Q: The target is an SRPBCC domain-containing protein from Flavobacteriales, with this sequence: MIGNPLIIEKQYNCTIEVLWNAISNPNAMKEWYFDVKGFELEVGNQFEFYAGEYLHECRIEDVFLYHKLVYTWTYPIYEGESEVTFLINPDKEFENYSQLKLIHDGIASFPQDDANFSRNSFEAGWEELLEISLREYVE

The starting binder is a nanobody, numbered sequentially along its chain: QVQLQESGGGLVQPGGSLRLSCAASGFPFSLLNMRWYRQAPGEEREFVAFISSDGGTTNYADSVKGRFTISRDNGKNTLYLQMNSLKPEDTAVYFCVASAILLRESWGQGTQVTVSS

Modelled complex:
């Protein structure tokens, strides 16, 4: 059931500090991601946000400053539980570039008879956020 | 990237009808929940109508119930708003708005509807 996480890798023309701020600062997240409520960058903190009609509830599971942010990803009125990991690393070849790896594990646990919870739906959404919105924000 | 383009606005007499269209691209249309909003001069944007991604759920503002019908054609990537029995108070710029499970709200540029004798 679970296993075959959605993995998306992107390269950005920015420093790891800029990229880290973008994914861990709620003021930055409001500009490219979502208007998160209750976000404090510490393990155990619970936060939430709406994307359209969908309420997301999340709990931070791991934080490694400038490198890694992990949080659970659930929908209170739907079944299932998933986890999102952001990994940031400096680019090996180009000092002005940074690498982001997004891992979304457990998508199959959501209602699979609803196309909105399909892997393709999440992939389309993450691609828009990472390739368009985040890129515009950090570059 | 989600792109939305409204069309079909214009000048119409009270009691007339008008059909707005919103062409969508850059995202799988069948995964988008769609809304119409409108904004009259000097006023805040107001909700007009909602239709779910599969078309199975619709909702309307009280001010337009029975007169306006929201619909979609997922084969043509197009959202519609049929506006009947138009009144001067329906005069506004009408915007289509898209959202999805993991998508920021996206707004079109708007199309002007003017209801005047």
């Amino acid at each position: 059931m679970i296993g075959n996480p959605l993995i998306i890798e992107k390269q950005y023309n920015c420093t790891i500090e800029v990229l880290w701020n973008a994914i861990s600062n709620p003021n930055a997240m409001k500009e490219w991601y979502f208007d998160v409520k209750g976000f404090e960058l510490e393990v155990g903190n619970q936060f939430e946000f709406y994307a359209g009609e969908y309420l997301h509830e999340c709990r931070i599971e791991d934080v490694f400053l400038y490198h890694k942010l992990v949080y659970t990803w659930t929908y209170p009125i739907y079944e299932g539980e998933s986890e999102v990991t952001f990994l940031i690393n400096p680019d090996k070849e180009f000092e002005n570039y940074s690498q982001l790896k997004l891992i979304h594990d457990g998508i199959a646990s959501f209602p699979q008879d609803d196309a909105n919870f399909s892997r393709n739906s999440f992939e389309a959404g993450w691609e828009e956020l990472l390739e368009i919105s985040l890129r515009e924000y950090v570059e | 990237q989600v792109q939305l383009q409204e069309s079909g606005g214009g000048l119409v007499q009270p009691g007339g009808s008008l059909r707005l269209s919103c062409a969508a691209s850059g995202f799988p249309f069948s995964l988008l929940n769609m809304r119409w909003y409108r904004q009259a001069p000097g006023e805040e944007r107001e909700f007009v109508a909602f239709i779910s991604s599969d078309g199975g759920t619709t909702n309307y503002a009280d001010s337009v119930k029975g007169r306006f019908t929201i619909s979609r054609d997922n084969g043509k990537n197009t959202l519609y708003l049929q506006m009947n029995s138009l009144k001067p108070e329906d005069t506004a710029v009408y915007f289509c708005v898209a959202s999805a499970i993991l998508l920021r709200e996206s707004w079109g540029q708007g199309t002007q509807v003017t209801v005047s004798s």

Where does it sit?

A: All structures and outcomes here are computed predictions, not assay results. CDR3 reaches among the target's aromatic residues, including Phe34, Trp73, Phe122 and Trp126. CDR1 lies along the helix bearing target Ser121 and Ala124, and also meets target Glu53. Each variant is compared with the parent, the best design so far.

Q: Binder Arg104, in CDR3, hydrogen-bonds to the backbone of target Lys30, Glu31 and Tyr33 and packs against Trp32, Tyr33, Phe34 and Leu129. What does p.Arg104Asn do?

A: Predicted binding is essentially unchanged, and the parent stays. Asparagine makes no steady contact, but the pose shifts, and new CDR1 contacts with target Asn120, Glu123 and Glu128 may compensate.

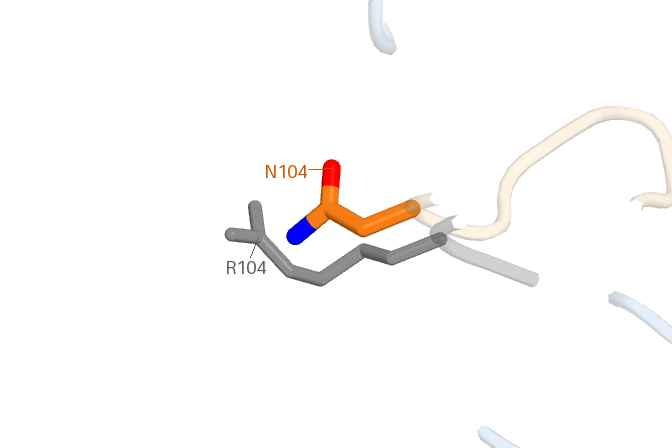
The p.Arg104Asn site with the old binder overlaid on the new pose and no target residue in range; close-ups show old side chains gray, new ones orange and target residues blue. Each close-up shows one of several predicted models, with close polar atoms joined by dashes; some don't hold up in repeat predictions, and the text doesn't count them.

Q: In CDR3, Ile101 touches target Tyr54, His56, Tyr75, Asn116 and Phe117; Leu102 touches Phe34, Trp73, Phe122, Gly125, Trp126 and Leu129; Leu103 touches Glu128. What about p.Ile101Val, p.Leu102Val and p.Leu103Phe together?

A: Predicted binding is stronger, and this becomes the parent. Val101 adds target Phe122, Val102 gives up Phe34 and Leu129, and Phe103 only grazes the surface. Binder Phe27 gains target Gly125 and Glu128, and binder Asn33 gains a hydrogen bond to target Tyr54. Smaller side chains may seat the loop better, but no single substitution can be credited.

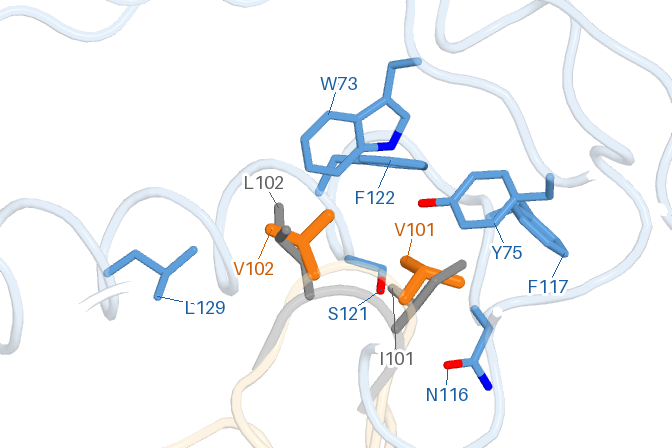
Substitutions p.Ile101Val and p.Leu102Val among target Trp73, Tyr75, Phe117 and Phe122.

Q: CDR1's Pro28 rests on target Ala124. How does p.Pro28Val fare?

A: It is predicted to destabilize the complex. Valine loses that contact, and the loop may also miss proline's rigidity.

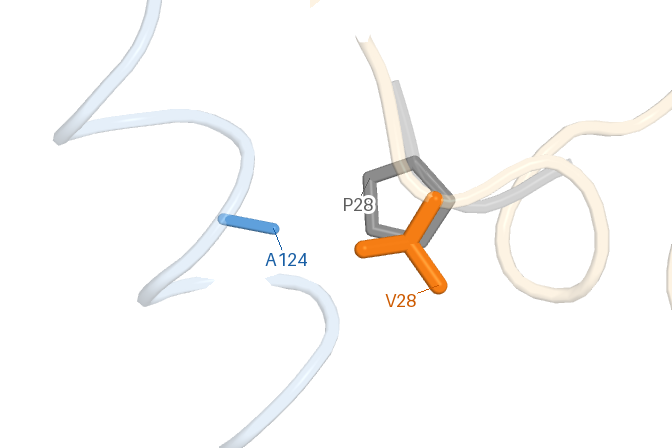
Substitution p.Pro28Val beside target Ala124.

Q: Gly26, also in CDR1, just brushes target Glu128. And p.Gly26Thr?

A: Predicted binding is weaker. Threonine makes the same faint contact, and binder Gln1 gains a backbone hydrogen bond to Glu128, so the contacts don't explain the decline.

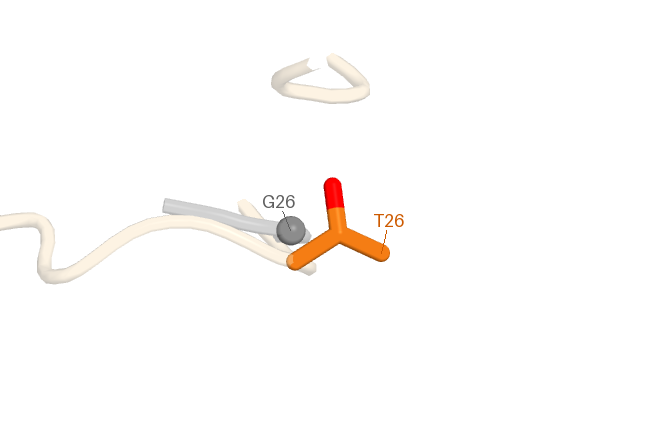
Substitution p.Gly26Thr, with no target residue near enough to draw.

Q: CDR2's Ser53 lightly touches target Ala115 and Asn116 in this parent. What follows from p.Ser53Leu?

A: The substitution is predicted to stabilize the complex and is carried forward. Leucine packs against both residues, and binder Leu31 gains target Asn120. The larger nonpolar side chain probably covers surface that serine hardly reaches.

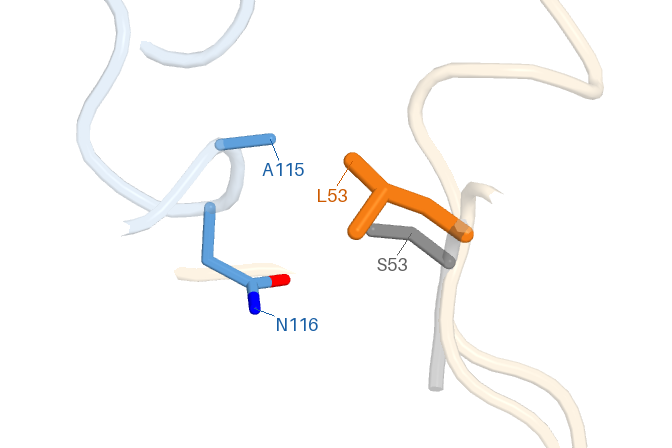
Substitution p.Ser53Leu beside target Ala115 and Asn116.

Q: CDR1's Arg35 forms a salt bridge with target Glu53, binder Leu53 covers target Ala115 and Asn116, and Val102 sits against target Trp73, Phe122, Gly125 and Trp126. What about p.Arg35His, p.Leu53Thr and p.Val102His?

A: Predicted binding is much weaker. No reliable pose emerges, so new contacts can't be read. Losing the charge pair, shrinking the leucine or placing a polar ring among aromatics could each contribute.

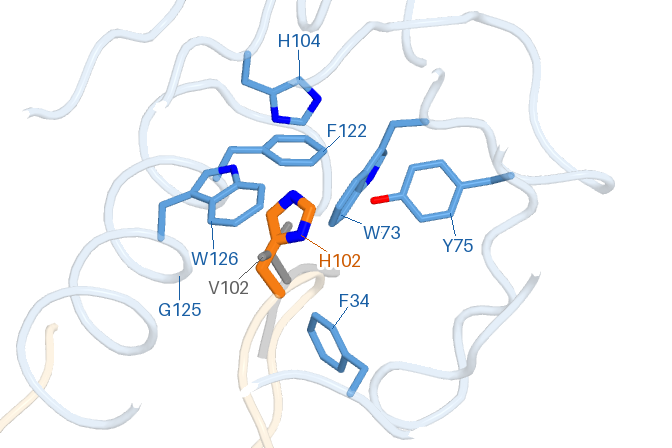
Substitution p.Val102His near target Phe34, Trp73, Phe122 and Trp126.

Q: Back at binder Gly26, with its faint contact to target Glu128, what does p.Gly26Phe do?

A: Predicted binding stays about level, and the parent is kept. The ring also only grazes Glu128. Since it is tolerated, bulk alone is unlikely to explain the threonine result.

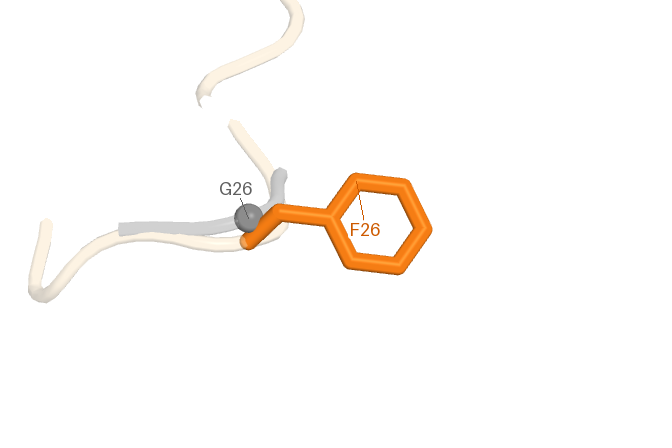
Substitution p.Gly26Phe, with no target residue in drawing range.

Q: In CDR3, Val101 packs among target aromatics with backbone hydrogen bonds to His56 and Tyr75, Phe103 skims target Phe34, Ala51 and Gly52, and Glu105 rests on Gly52. How do p.Val101Ile, p.Phe103Tyr and p.Glu105Leu fare?

A: Together they are predicted to destabilize the complex greatly. Ile101 adds target Ser121 but loses the Tyr75 hydrogen bond, Tyr103 moves to target Glu128, and Leu105 stays on Gly52. Binder Asn33 loses its bond to target Glu53. The lost bonds may matter, though the substitutions' effects can't be separated.

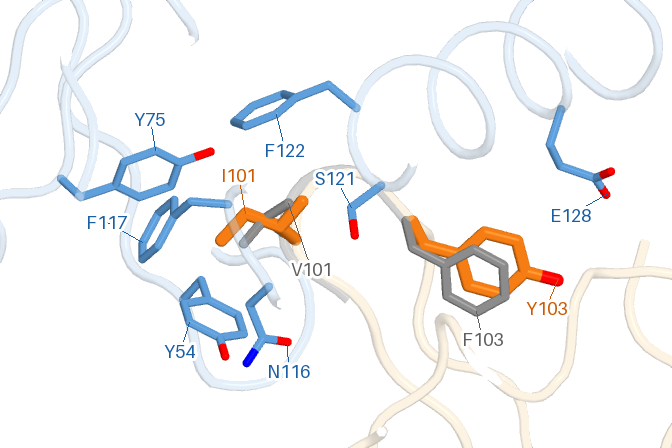
Substitutions p.Val101Ile and p.Phe103Tyr with target Tyr54, Tyr75, Ser121 and Glu128.

Q: CDR1's Asn33 hydrogen-bonds to target Glu53, Tyr54 and Asn116, while binder Arg35 pairs with Glu53 and binder Glu105 touches target Gly52. What happens with p.Asn33Arg, p.Arg35Gly and p.Glu105Tyr?

A: Predicted binding is far weaker, with no trustworthy pose. The combination replaces two partners of target Glu53, and the relocated arginine apparently doesn't make up for them, although the tyrosine may share the blame.

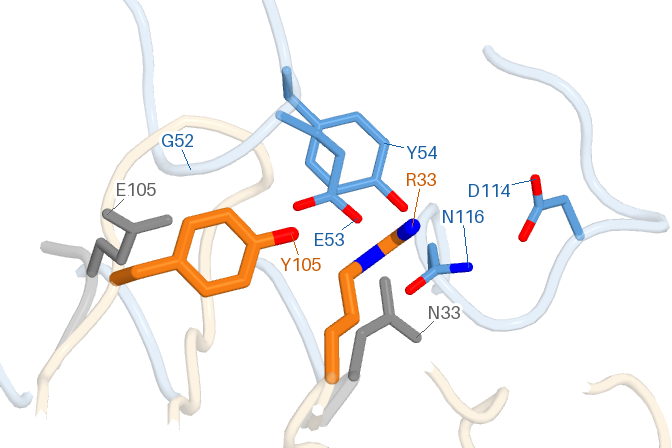
Substitutions p.Asn33Arg and p.Glu105Tyr, overlaid on the parent's pose, near target Gly52, Glu53, Tyr54 and Asn116.

Q: Binder Leu53 lies against target Ala115 and Asn116. What about p.Leu53Gly?

A: A large destabilization of the complex is predicted. Glycine holds no steady contact, binder Leu31 loses target Asn120, and binder Arg104 loses target Phe34. Alongside the serine result, this suggests the patch rewards a side chain long enough to cover it.

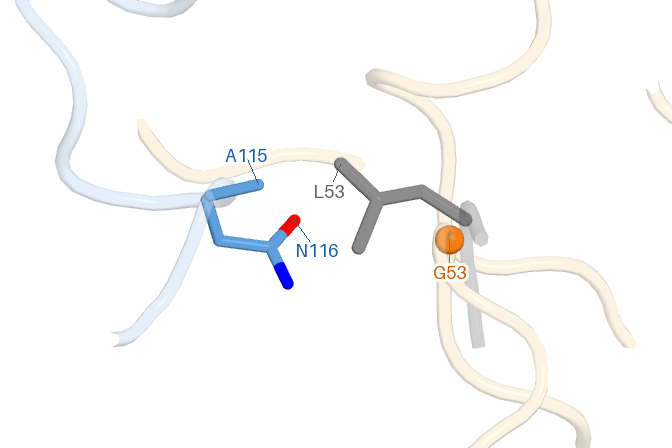
Substitution p.Leu53Gly beside target Ala115 and Asn116.

Q: CDR1's Leu31 packs against target Asn120 and Ser121. And p.Leu31Tyr?

A: Predicted binding is weaker. Tyrosine keeps both contacts and adds target Ala124, so the contacts offer no clear reason. The rigid ring may fit this helix face less well.

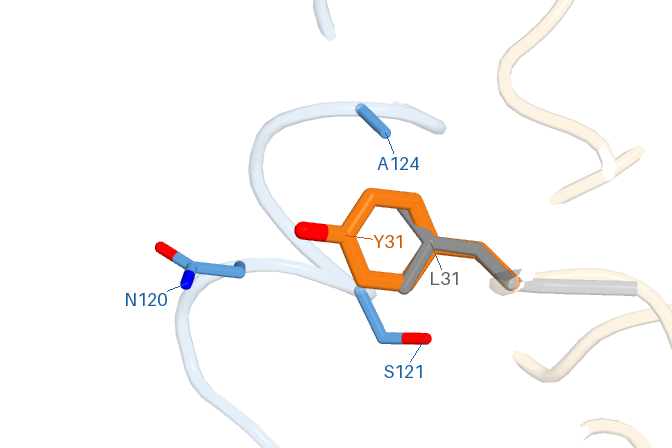
Substitution p.Leu31Tyr against target Asn120, Ser121 and Ala124.

Q: What does p.Asn33Thr do on its own, at the binder residue bonded to target Glu53, Tyr54 and Asn116?

A: It is predicted to destabilize the complex severely. Threonine only skims all three, and binder Leu31 loses target Asn120. Asparagine's amide can donate and accept hydrogen bonds at a reach that threonine's hydroxyl probably can't match.

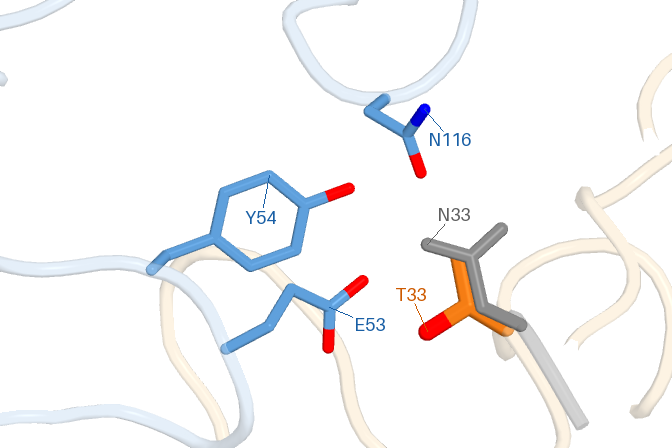
Substitution p.Asn33Thr near target Glu53, Tyr54 and Asn116.

Q: Binder Arg104 still bonds to the backbone of target Lys30, Glu31 and Tyr33. How does p.Arg104Met fare?

A: Predicted binding becomes much weaker. Methionine makes only glancing contacts, binder Val101 loses target Tyr75, and binder Glu105 loses target Gly52. Methionine can't donate hydrogen bonds to backbone carbonyls, which may anchor the loop in this pose. The neutral asparagine result came with a different parent and a shifted pose.

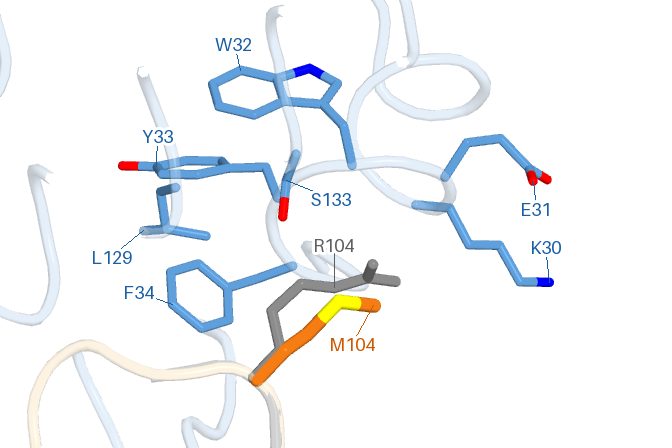
Substitution p.Arg104Met near target Lys30, Glu31, Trp32, Tyr33 and Phe34.

Q: In CDR1, Phe27 covers target Ala124, Gly125 and Glu128, Leu31 meets target Asn120 and Ser121, and Arg35 pairs with target Glu53. What about p.Phe27Leu, p.Leu31Asp and p.Arg35Tyr?

A: They are predicted to destabilize the complex greatly, and the pose becomes too uncertain to read. Reduced packing, a new negative charge beside an acidic helix and the missing salt bridge are all plausible causes.

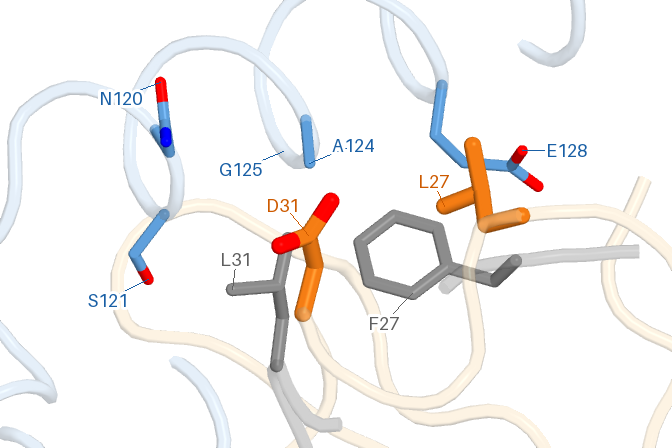
Substitutions p.Leu31Asp and p.Phe27Leu along target Asn120, Ser121, Ala124, Gly125 and Glu128.

Q: Binder Arg104 also packs against target Trp32, Tyr33, Phe34 and Leu129. What does p.Arg104Phe do?

A: Predicted binding is far weaker. The ring packs against target Tyr33 and Phe34 but makes no hydrogen bonds, and binder Val101 again loses target Tyr75. As with methionine, nonpolar contact seems a poor replacement here.

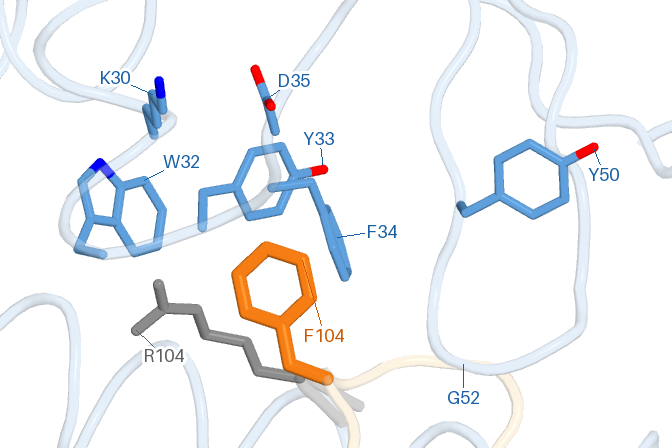
Substitution p.Arg104Phe near target Lys30, Trp32, Tyr33 and Phe34.

Q: And p.Asn33Phe, replacing the binder amide that bonds to target Glu53, Tyr54 and Asn116?

A: Much weaker binding is predicted, without a dependable pose. The ring can't reproduce those hydrogen bonds and may crowd the site.

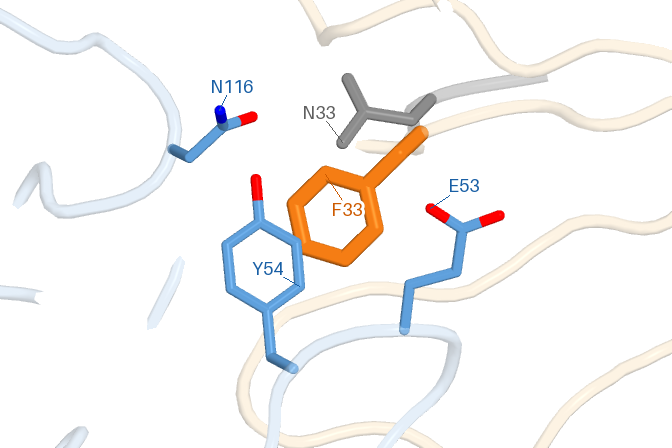
Substitution p.Asn33Phe near target Glu53, Tyr54 and Asn116.

Q: Which design is best overall?

A: The one carrying p.Ser53Leu, p.Ile101Val, p.Leu102Val and p.Leu103Phe. Its predicted binding is much stronger than the start's, and its interface is modelled with confidence: QVQLQESGGGLVQPGGSLRLSCAASGFPFSLLNMRWYRQAPGEEREFVAFISLDGGTTNYADSVKGRFTISRDNGKNTLYLQMNSLKPEDTAVYFCVASAVVFRESWGQGTQVTVSS

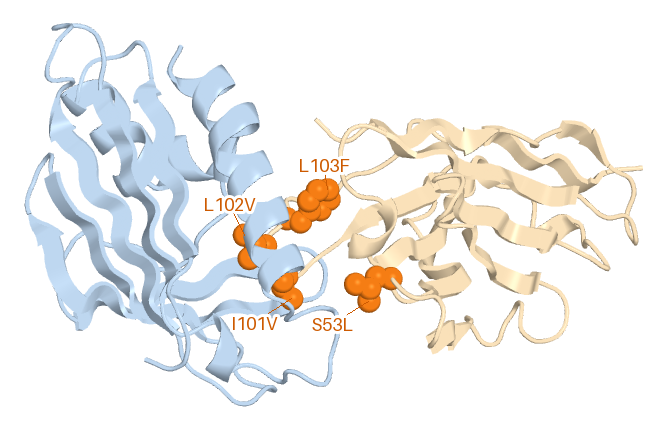
The final complex, with the target pale blue, the binder pale orange and side chains that differ from the start as orange spheres.

Q: What does this target want from a binder?

A: The predictions favor compact nonpolar side chains at binder 101 and 102 among the target's aromatics, though the valines improve the design only as a set with Phe103. They favor leucine at binder 53 over target Ala115 and Asn116, and keeping binder Phe27, Pro28 and Leu31 along the helix, with Phe27 never changed alone.

They also favor specific polar partners: binder Asn33 for target Glu53, Tyr54 and Asn116, and, in this pose, binder Arg104 for the backbone of target Lys30, Glu31 and Tyr33. Binder Arg35 looks worth keeping for its salt bridge, though it is only ever replaced in combinations.

They disfavor nonpolar replacements at binder 104, threonine or phenylalanine at 33, glycine at 53, tyrosine at 31, valine at 28 and threonine at 26.